Scientist: The target is a YhcG N-terminal domain-containing protein from Bacteroidota, with this sequence: MGEINHILFQEVSQIIEQGKKQVVAQVNTTLTLVYWQVGFRINADILNNERATYGKEVVSQLAKALSEKYGKSFGVSNLRRMMQFADVFSDFQIVAPVARQLSWYCFIILMPINRIVERT

The starting minibinder is: MENLTKKEAKALLLILIIMGTSGDASPEELKEIKKLVRAVGKQFKEAVKNSDDPSDKEVLKQVEEFLS

Predicted complex (target, then binder):
């Protein structure tokens, strides 16, 4: 009787699928906040430097080092997008709830989640 | 989507493009990212039609480049 119980299968399946969606949403929320904080920190560094070419120089140099270590997400174009994001919302207290809201739109893509397997 | 403010739409476009250019998206995932960028991008373009903010224009350019 138990193994052919369609109601039980549906309810257990819903629990599993909701758990998967929450993991995806949490990863996307974390990534969104990382992108914001990276952009914010770069913007702050540029504001503390008066040289006209400094912003272009620092982004280019940083992108080379970061993309080598962390991958293509941190190339020049994406670092600039993170800086633009930090300009859209300049206060972390405002961006944190927005990141949770936006994470549900971004549920399609995850970074490789090899770290989940490594932590027991 | 239809309840996003201009700022939220702008941020979402930037985040989606970062994700779509990361190299980690499967072909199926990239297809879905592009669908979202088209929908949000169309509404954002209309919302900033009369904007003087260079940042809005630059985001529109990035959307067009990503979708091309």
């Amino acid at each position: 009787m138990g193994e052919i119980n369609h109601i039980l299968f549906q309810e257990v399946s819903q629990i599993i699928e909701q758990g998967k969606k929450q993991v995806v949403a949490q990863v996307n929320t974390t990534l969104t906040l990382v992108y914001w904080q990276v952009g914010f920190r770069i913007n702050a560094d540029i504001l503390n430097n008066e040289r006209a070419t400094y912003g272009k120089e620092v982004v280019s140099q940083l992108a080379k080092a970061l993309s080598e270590k962390y991958g293509k997400s941190f190339g020049v174009s994406n670092l600039r997008r993170m800086m633009q994001f930090a300009d859209v919302f300049s206060d972390f207290q405002i961006v944190a709830p927005v990141a949770r809201q936006l994470s549900w739109y971004c549920f399609i893509i995850l970074m490789p989640i090899n770290r989940i397997v490594e932590r027991t | 989507m239809e309840n996003l403010t201009k700022k939220e739409a702008k941020a979402l476009l930037l985040i989606l493009i970062i994700m779509g250019t990361s190299g980690d998206a499967s072909p199926e995932e990239l297809k879905e990212i592009k669908k979202l960028v088209r929908a949000v991008g169309k509404q954002f373009k209309e919302a900033v039609k009369n904007s003087d903010d260079p940042s809005d224009k630059e985001v529109l350019k990035q959307v067009e480049e990503f979708l091309s």

Colleague: All structures here are predicted, and the binding outcomes are computed from them, not measured.

Scientist: The first trial is I15V, in the binder's first helix. What happens?

Colleague: Predicted binding is about the same, so the starting design remains the running best. Valine, one carbon smaller, still rests against target F85 but no longer reaches T32. Binder E32 also loses touch with target I108, at no evident cost.

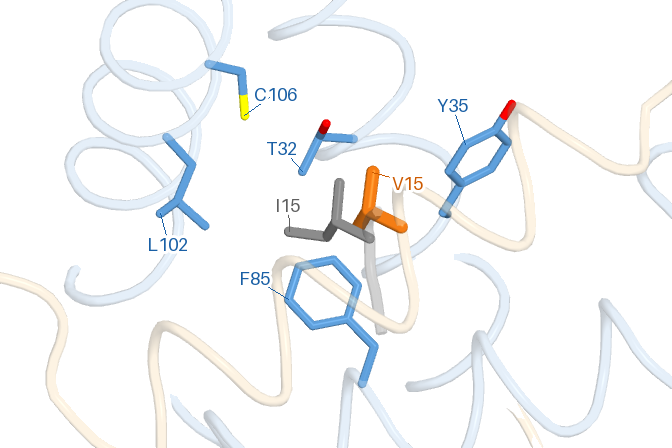
Binder mutation I15V, with the old side chain gray, the new one orange, and target T32, Y35, F85, L102 and C106 blue. Each close-up shows one of several predicted models, with close polar atoms joined by dashes; a bond that most other predictions lack is treated as absent in the text.

Scientist: What about M1A at the N-terminus, I18V in the first helix and E58R in the third?

Colleague: That design comes out far behind in the prediction, with no reliable placement on the target. Previously, binder M1 made a backbone hydrogen bond to target Y105, binder I18 nestled among target Y35, N78, R81 and M82, and binder E58 grazed target Q84. Valine may underfill the site at position 18, but the mutations' effects can't be separated.

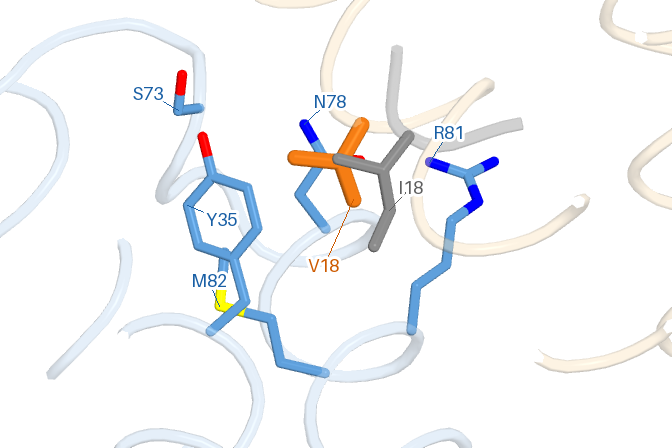
Binder mutation I18V, with target Y35, S73, N78, R81 and M82.

Scientist: And K7N in the first helix, with E58N and V59A in the third?

Colleague: Predicted binding is weaker. Binder N7 lies against target V88 and F89, as the lysine did. Binder N58 turns a glancing contact with target Q84 into a hydrogen bond, while A59 loses its light touch there. Binder D24 gains a backbone hydrogen bond to target R115. Perhaps lysine's longer carbon chain covers the hydrophobic patch better, though any of these mutations could be responsible.

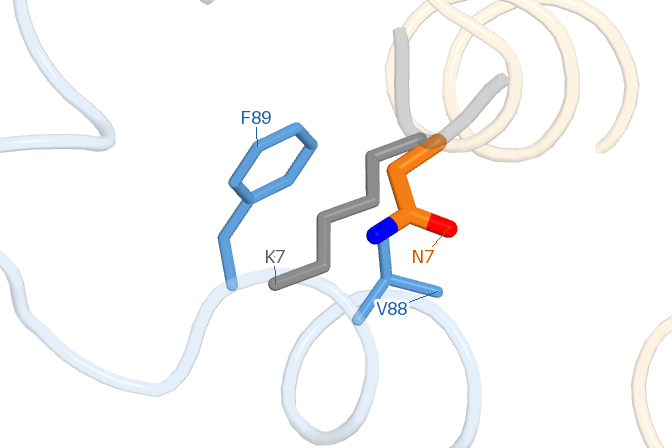
Binder mutation K7N beside target V88 and F89.

Scientist: How does D24V fare, in the loop after the first helix?

Colleague: It falls behind the running best in the prediction. Aspartate brushed target L110 and P112, whereas valine brushes only L110, and binder E29 gains a hydrogen bond to the backbone of target M111. These small changes don't explain the decline.

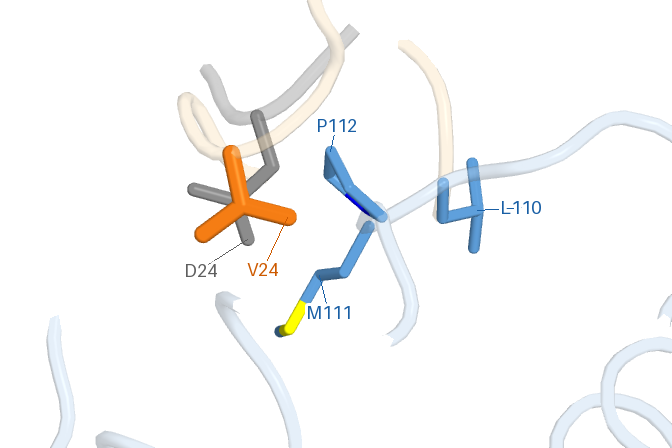
Binder mutation D24V near target L110, M111 and P112.

Scientist: What does E32M do in the second helix?

Colleague: It weakens predicted binding. Both side chains lie against target I108. Methionine might seem the more natural partner for isoleucine, and the contacts leave the result unexplained.

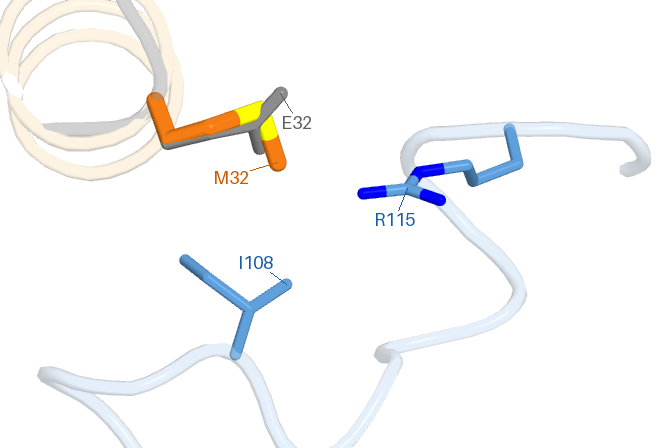
Binder mutation E32M with target I108 and R115, the old binder laid onto the new pose.

Scientist: Back in the first helix, what about I18M alone?

Colleague: Predicted binding is far weaker, and no dependable pose emerges. Isoleucine's compact, branched shape probably suits the space among target Y35, N78, R81 and M82 better than a longer, flexible chain does. The starting design is still the running best.

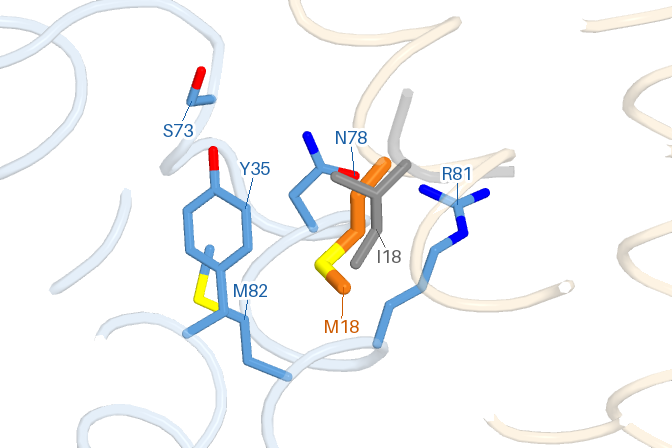
Binder mutation I18M, with target Y35, S73, N78, R81 and M82.

Scientist: And M19R, one position along?

Colleague: This comes out ahead in the prediction and becomes the running best. Methionine leaned on target C106 and I109, while arginine hydrogen-bonds to target N28 and lies along Y35 and L110. The site seems to suit a long side chain that can pack with its stem and donate a hydrogen bond at its tip.

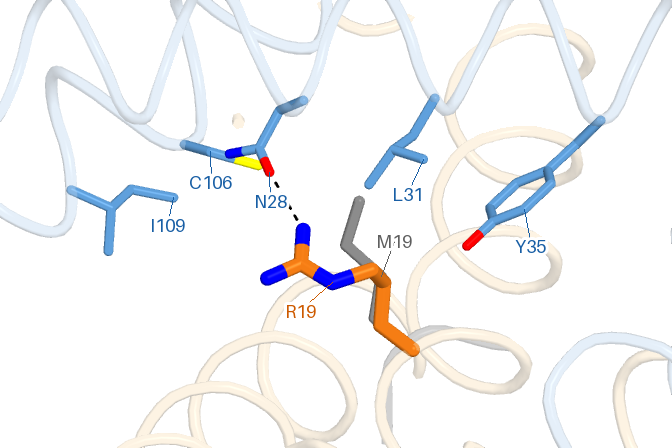
Binder mutation M19R among target N28, L31, Y35, C106 and I109.

Scientist: With R19 carried forward, how does L12A do in the same helix?

Colleague: Predicted binding is stronger, so A12 joins the running best. Alanine keeps leucine's contact with target L102. Binder I15 and L16 now reach target F107, and binder I33 meets target L110, although binder L4 leaves target Y105. Removing bulk plausibly lets the neighbouring side chains settle closer.

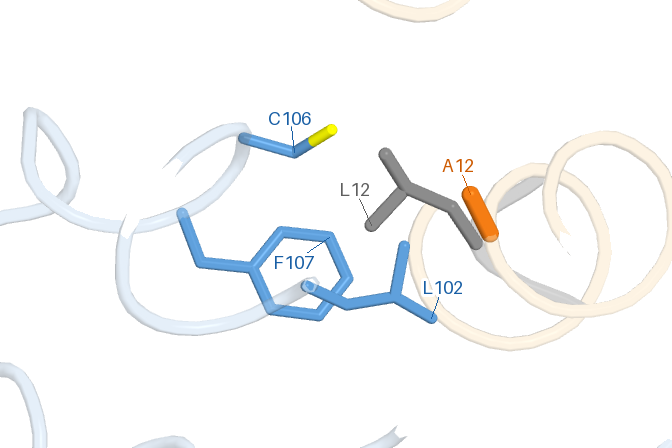
Binder mutation L12A beside target L102, C106 and F107.

Scientist: What happens with I18L on that design?

Colleague: It lands far behind in the prediction, and the binder's placement becomes uncertain. Leucine matches isoleucine in size but branches farther from the backbone, which suggests that the site around target Y35 and M82 is sensitive to shape.

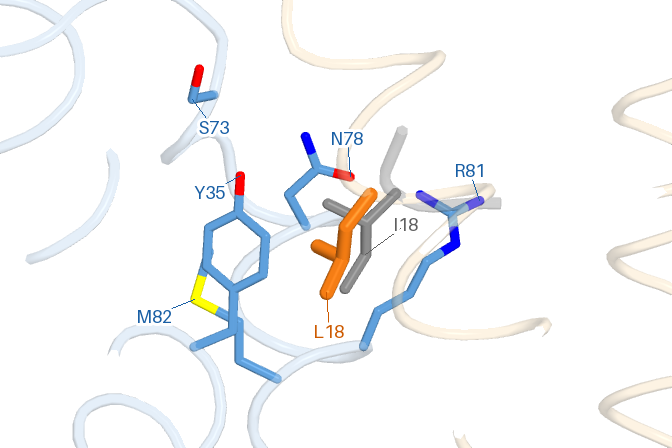
Binder mutation I18L, with target Y35, S73, N78, R81 and M82.

Scientist: And I18M, now that A12 and R19 are present?

Colleague: Again, predicted binding is far weaker. This time methionine does sit among target Y35, N78, R81 and M82. However, binder A12 loses target L102, and binder I15 loses target Y35 and F107. Accommodating methionine may disturb the fit farther along the helix.

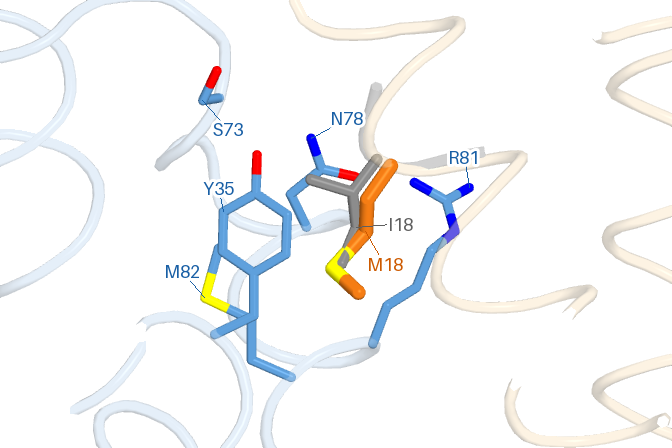
Binder mutation I18M amid target Y35, S73, N78, R81 and M82.

Scientist: How about L36M, in the second helix?

Colleague: The prediction puts it behind the running best. Methionine presses against target C106, which leucine only skimmed, so the contacts don't account for the loss. Leucine may be better at supporting the binder's own fold, but that is a guess.

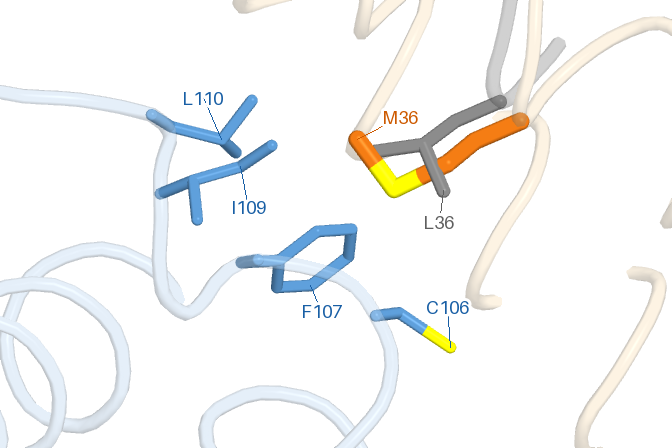
Binder mutation L36M near target C106, F107, I109 and L110.

Scientist: The next trial combines L16K and R19I in the first helix with S26Y in the following loop. What comes of it?

Colleague: Much weaker predicted binding. Binder position 16 trades target F107 for C106. Binder I19 only grazes target N28 and Y35, without arginine's hydrogen bond, and binder Y26 loses serine's faint contact with target R115. The pose shifts, bringing binder L4 to target Y105 and V117 and binder T5 to target R119, while binder I15 and I33 part from target F107 and L110. A charge in a hydrophobic patch and the loss of arginine are both plausible causes, but neither is isolated.

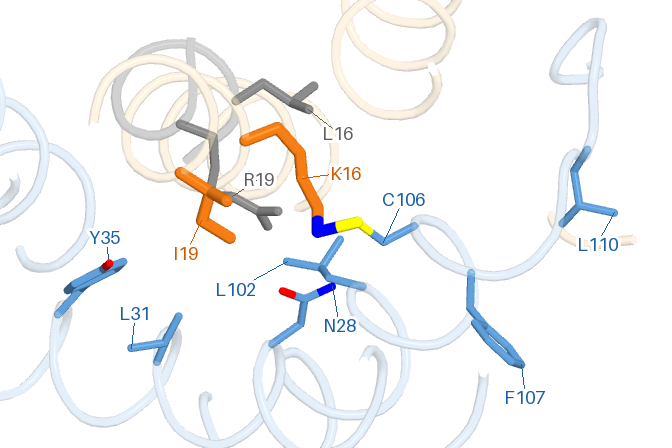
Binder mutations R19I and L16K, with target N28, Y35, C106, F107 and L110 among the residues drawn.

Scientist: What about E2P near the N-terminus, T21D at the end of the first helix and E58D in the third?

Colleague: Together they come out ahead in the prediction, and all enter the running best. Binder P2 rests on target Y105, where glutamate had no lasting contact. Binder D21 swaps threonine's hydrogen bond to target N78 for a salt bridge with R81, and binder I18 gains a backbone hydrogen bond to target N78. Binder D58 hydrogen-bonds to target Q84, which glutamate merely brushed. Proline often suits an aromatic ring, and aspartate complements arginine's charge, but no single mutation can take the credit.

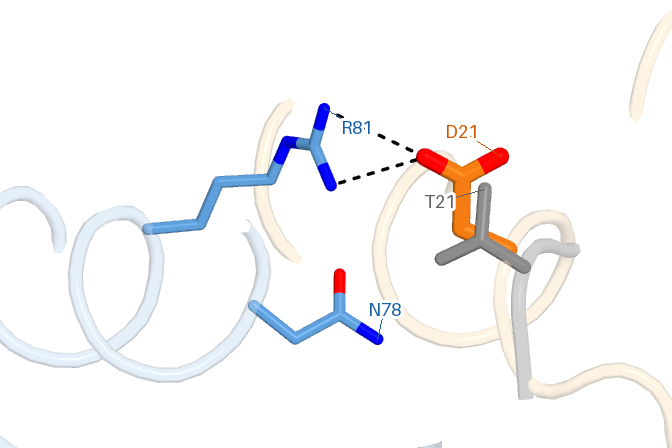
Binder mutation T21D beside target N78 and R81.

Scientist: From there, what does E29I do in the second helix?

Colleague: It comes out about level in the prediction and isn't kept. Glutamate lightly touched target L110, M111 and P112, and isoleucine sits more fully against L110 and M111. That extra hydrophobic contact brings no clear advantage.

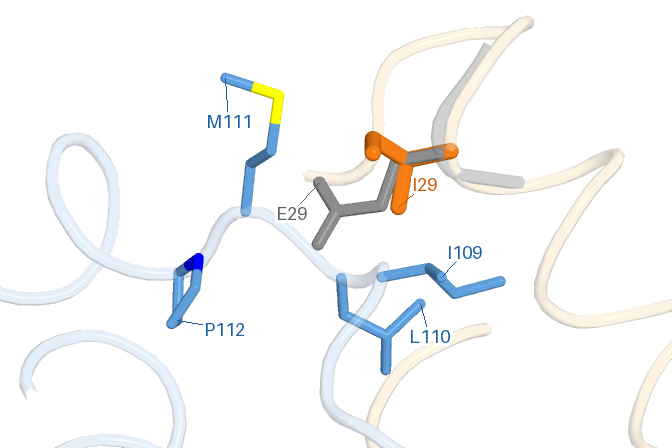
Binder mutation E29I near target I109, L110, M111 and P112.

Scientist: How does I18L fare on this running best?

Colleague: Predicted binding is weaker. Leucine retains the contacts with target Y35, N78, R81 and M82, including the backbone hydrogen bond, but binder I15 loses target F107. As with methionine, a different shape here seems to unsettle a neighbour.

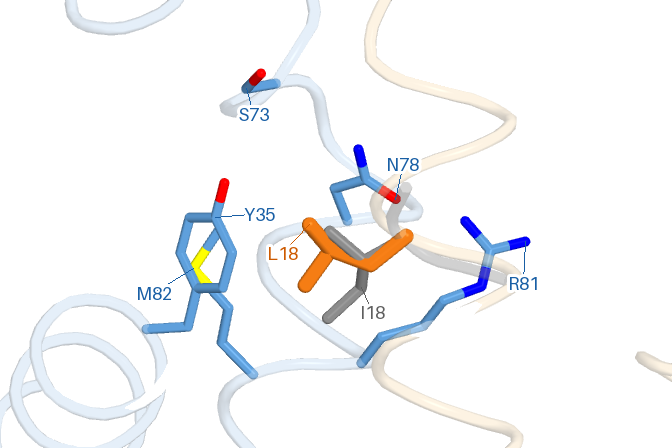
Binder mutation I18L amid target Y35, S73, N78, R81 and M82.

Scientist: And M1F, at the N-terminus?

Colleague: Predicted binding is essentially unchanged, so M1 stays. Methionine skimmed target C106, and phenylalanine skims Y105 instead. Neither appears engaged enough to matter much.

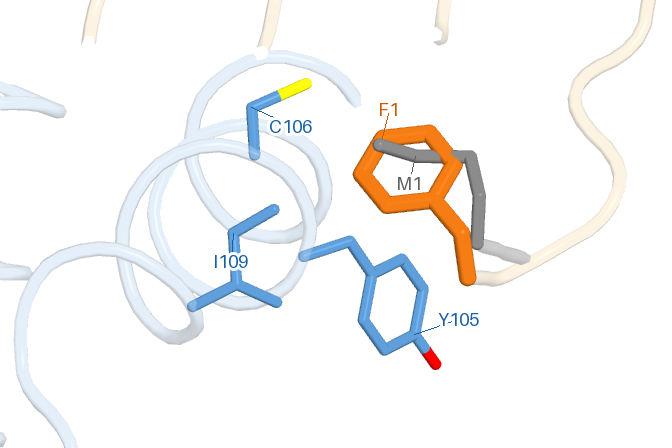
Binder mutation M1F near target Y105, C106 and I109.

Scientist: What about K10P in the first helix, with E29Y and L36A in the second?

Colleague: The combination falls far behind in the prediction. Binder Y29 spreads over target I109, L110, M111 and P112, a stretch glutamate hardly reached. But binder P10 gives up lysine's contact with target V88, and binder A36 loses the slight touch on target C106. Proline lacks the backbone hydrogen a helix relies on and may distort this one, though the other mutations could contribute.

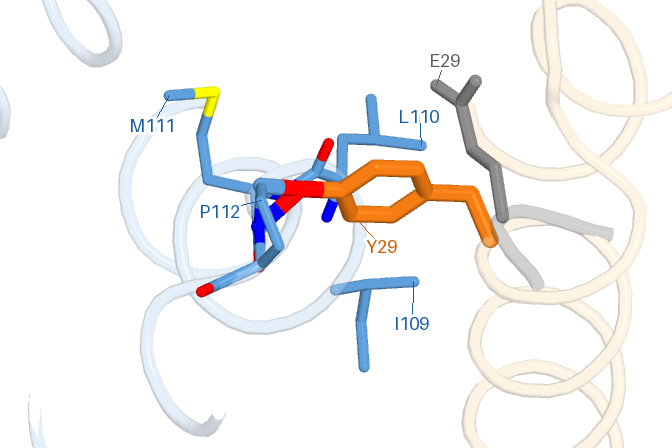
Binder mutation E29Y beside target I109, L110, M111 and P112.

Scientist: Where does that leave the design?

Colleague: The overall best carries E2P, L12A, M19R, T21D and E58D, and its predicted binding is far stronger than the starting design's. Its sequence is: MPNLTKKEAKAALLILIIRGDSGDASPEELKEIKKLVRAVGKQFKEAVKNSDDPSDKDVLKQVEEFLS

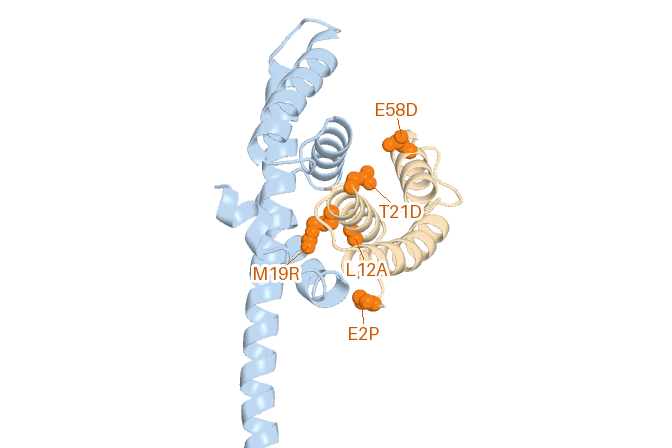
The whole final complex, with the target pale blue, the binder pale orange and the side chains that differ from the start as orange spheres.

Scientist: So what does this target want from a binder?

Colleague: The predictions favor a first helix with a closely fitted hydrophobic face. Binder A11, A12, L14, I15 and L16 cover the surface around target F85, F89, L102 and F107, with alanine preferred to leucine at position 12, while binder K7 and K10 lie against target V88. Binder position 18 favors isoleucine, as leucine and methionine fall behind in every background tried.

Polar partners complete the modelled interface. Binder R19, reaching target N28, has the clearest support. Binder D21 at target R81, binder D58 at target Q84 and the packing of binder P2 on target Y105 are favored as a group, and binder Q62 hydrogen-bonds to target R81 and Q84.

The predictions disfavor D24V, E32M and L36M and are indifferent to E29I and M1F, so hydrophobic substitutions at the edges offer little. Proline within the first helix and lysine at binder position 16 also look best avoided, though each appears only alongside other mutations.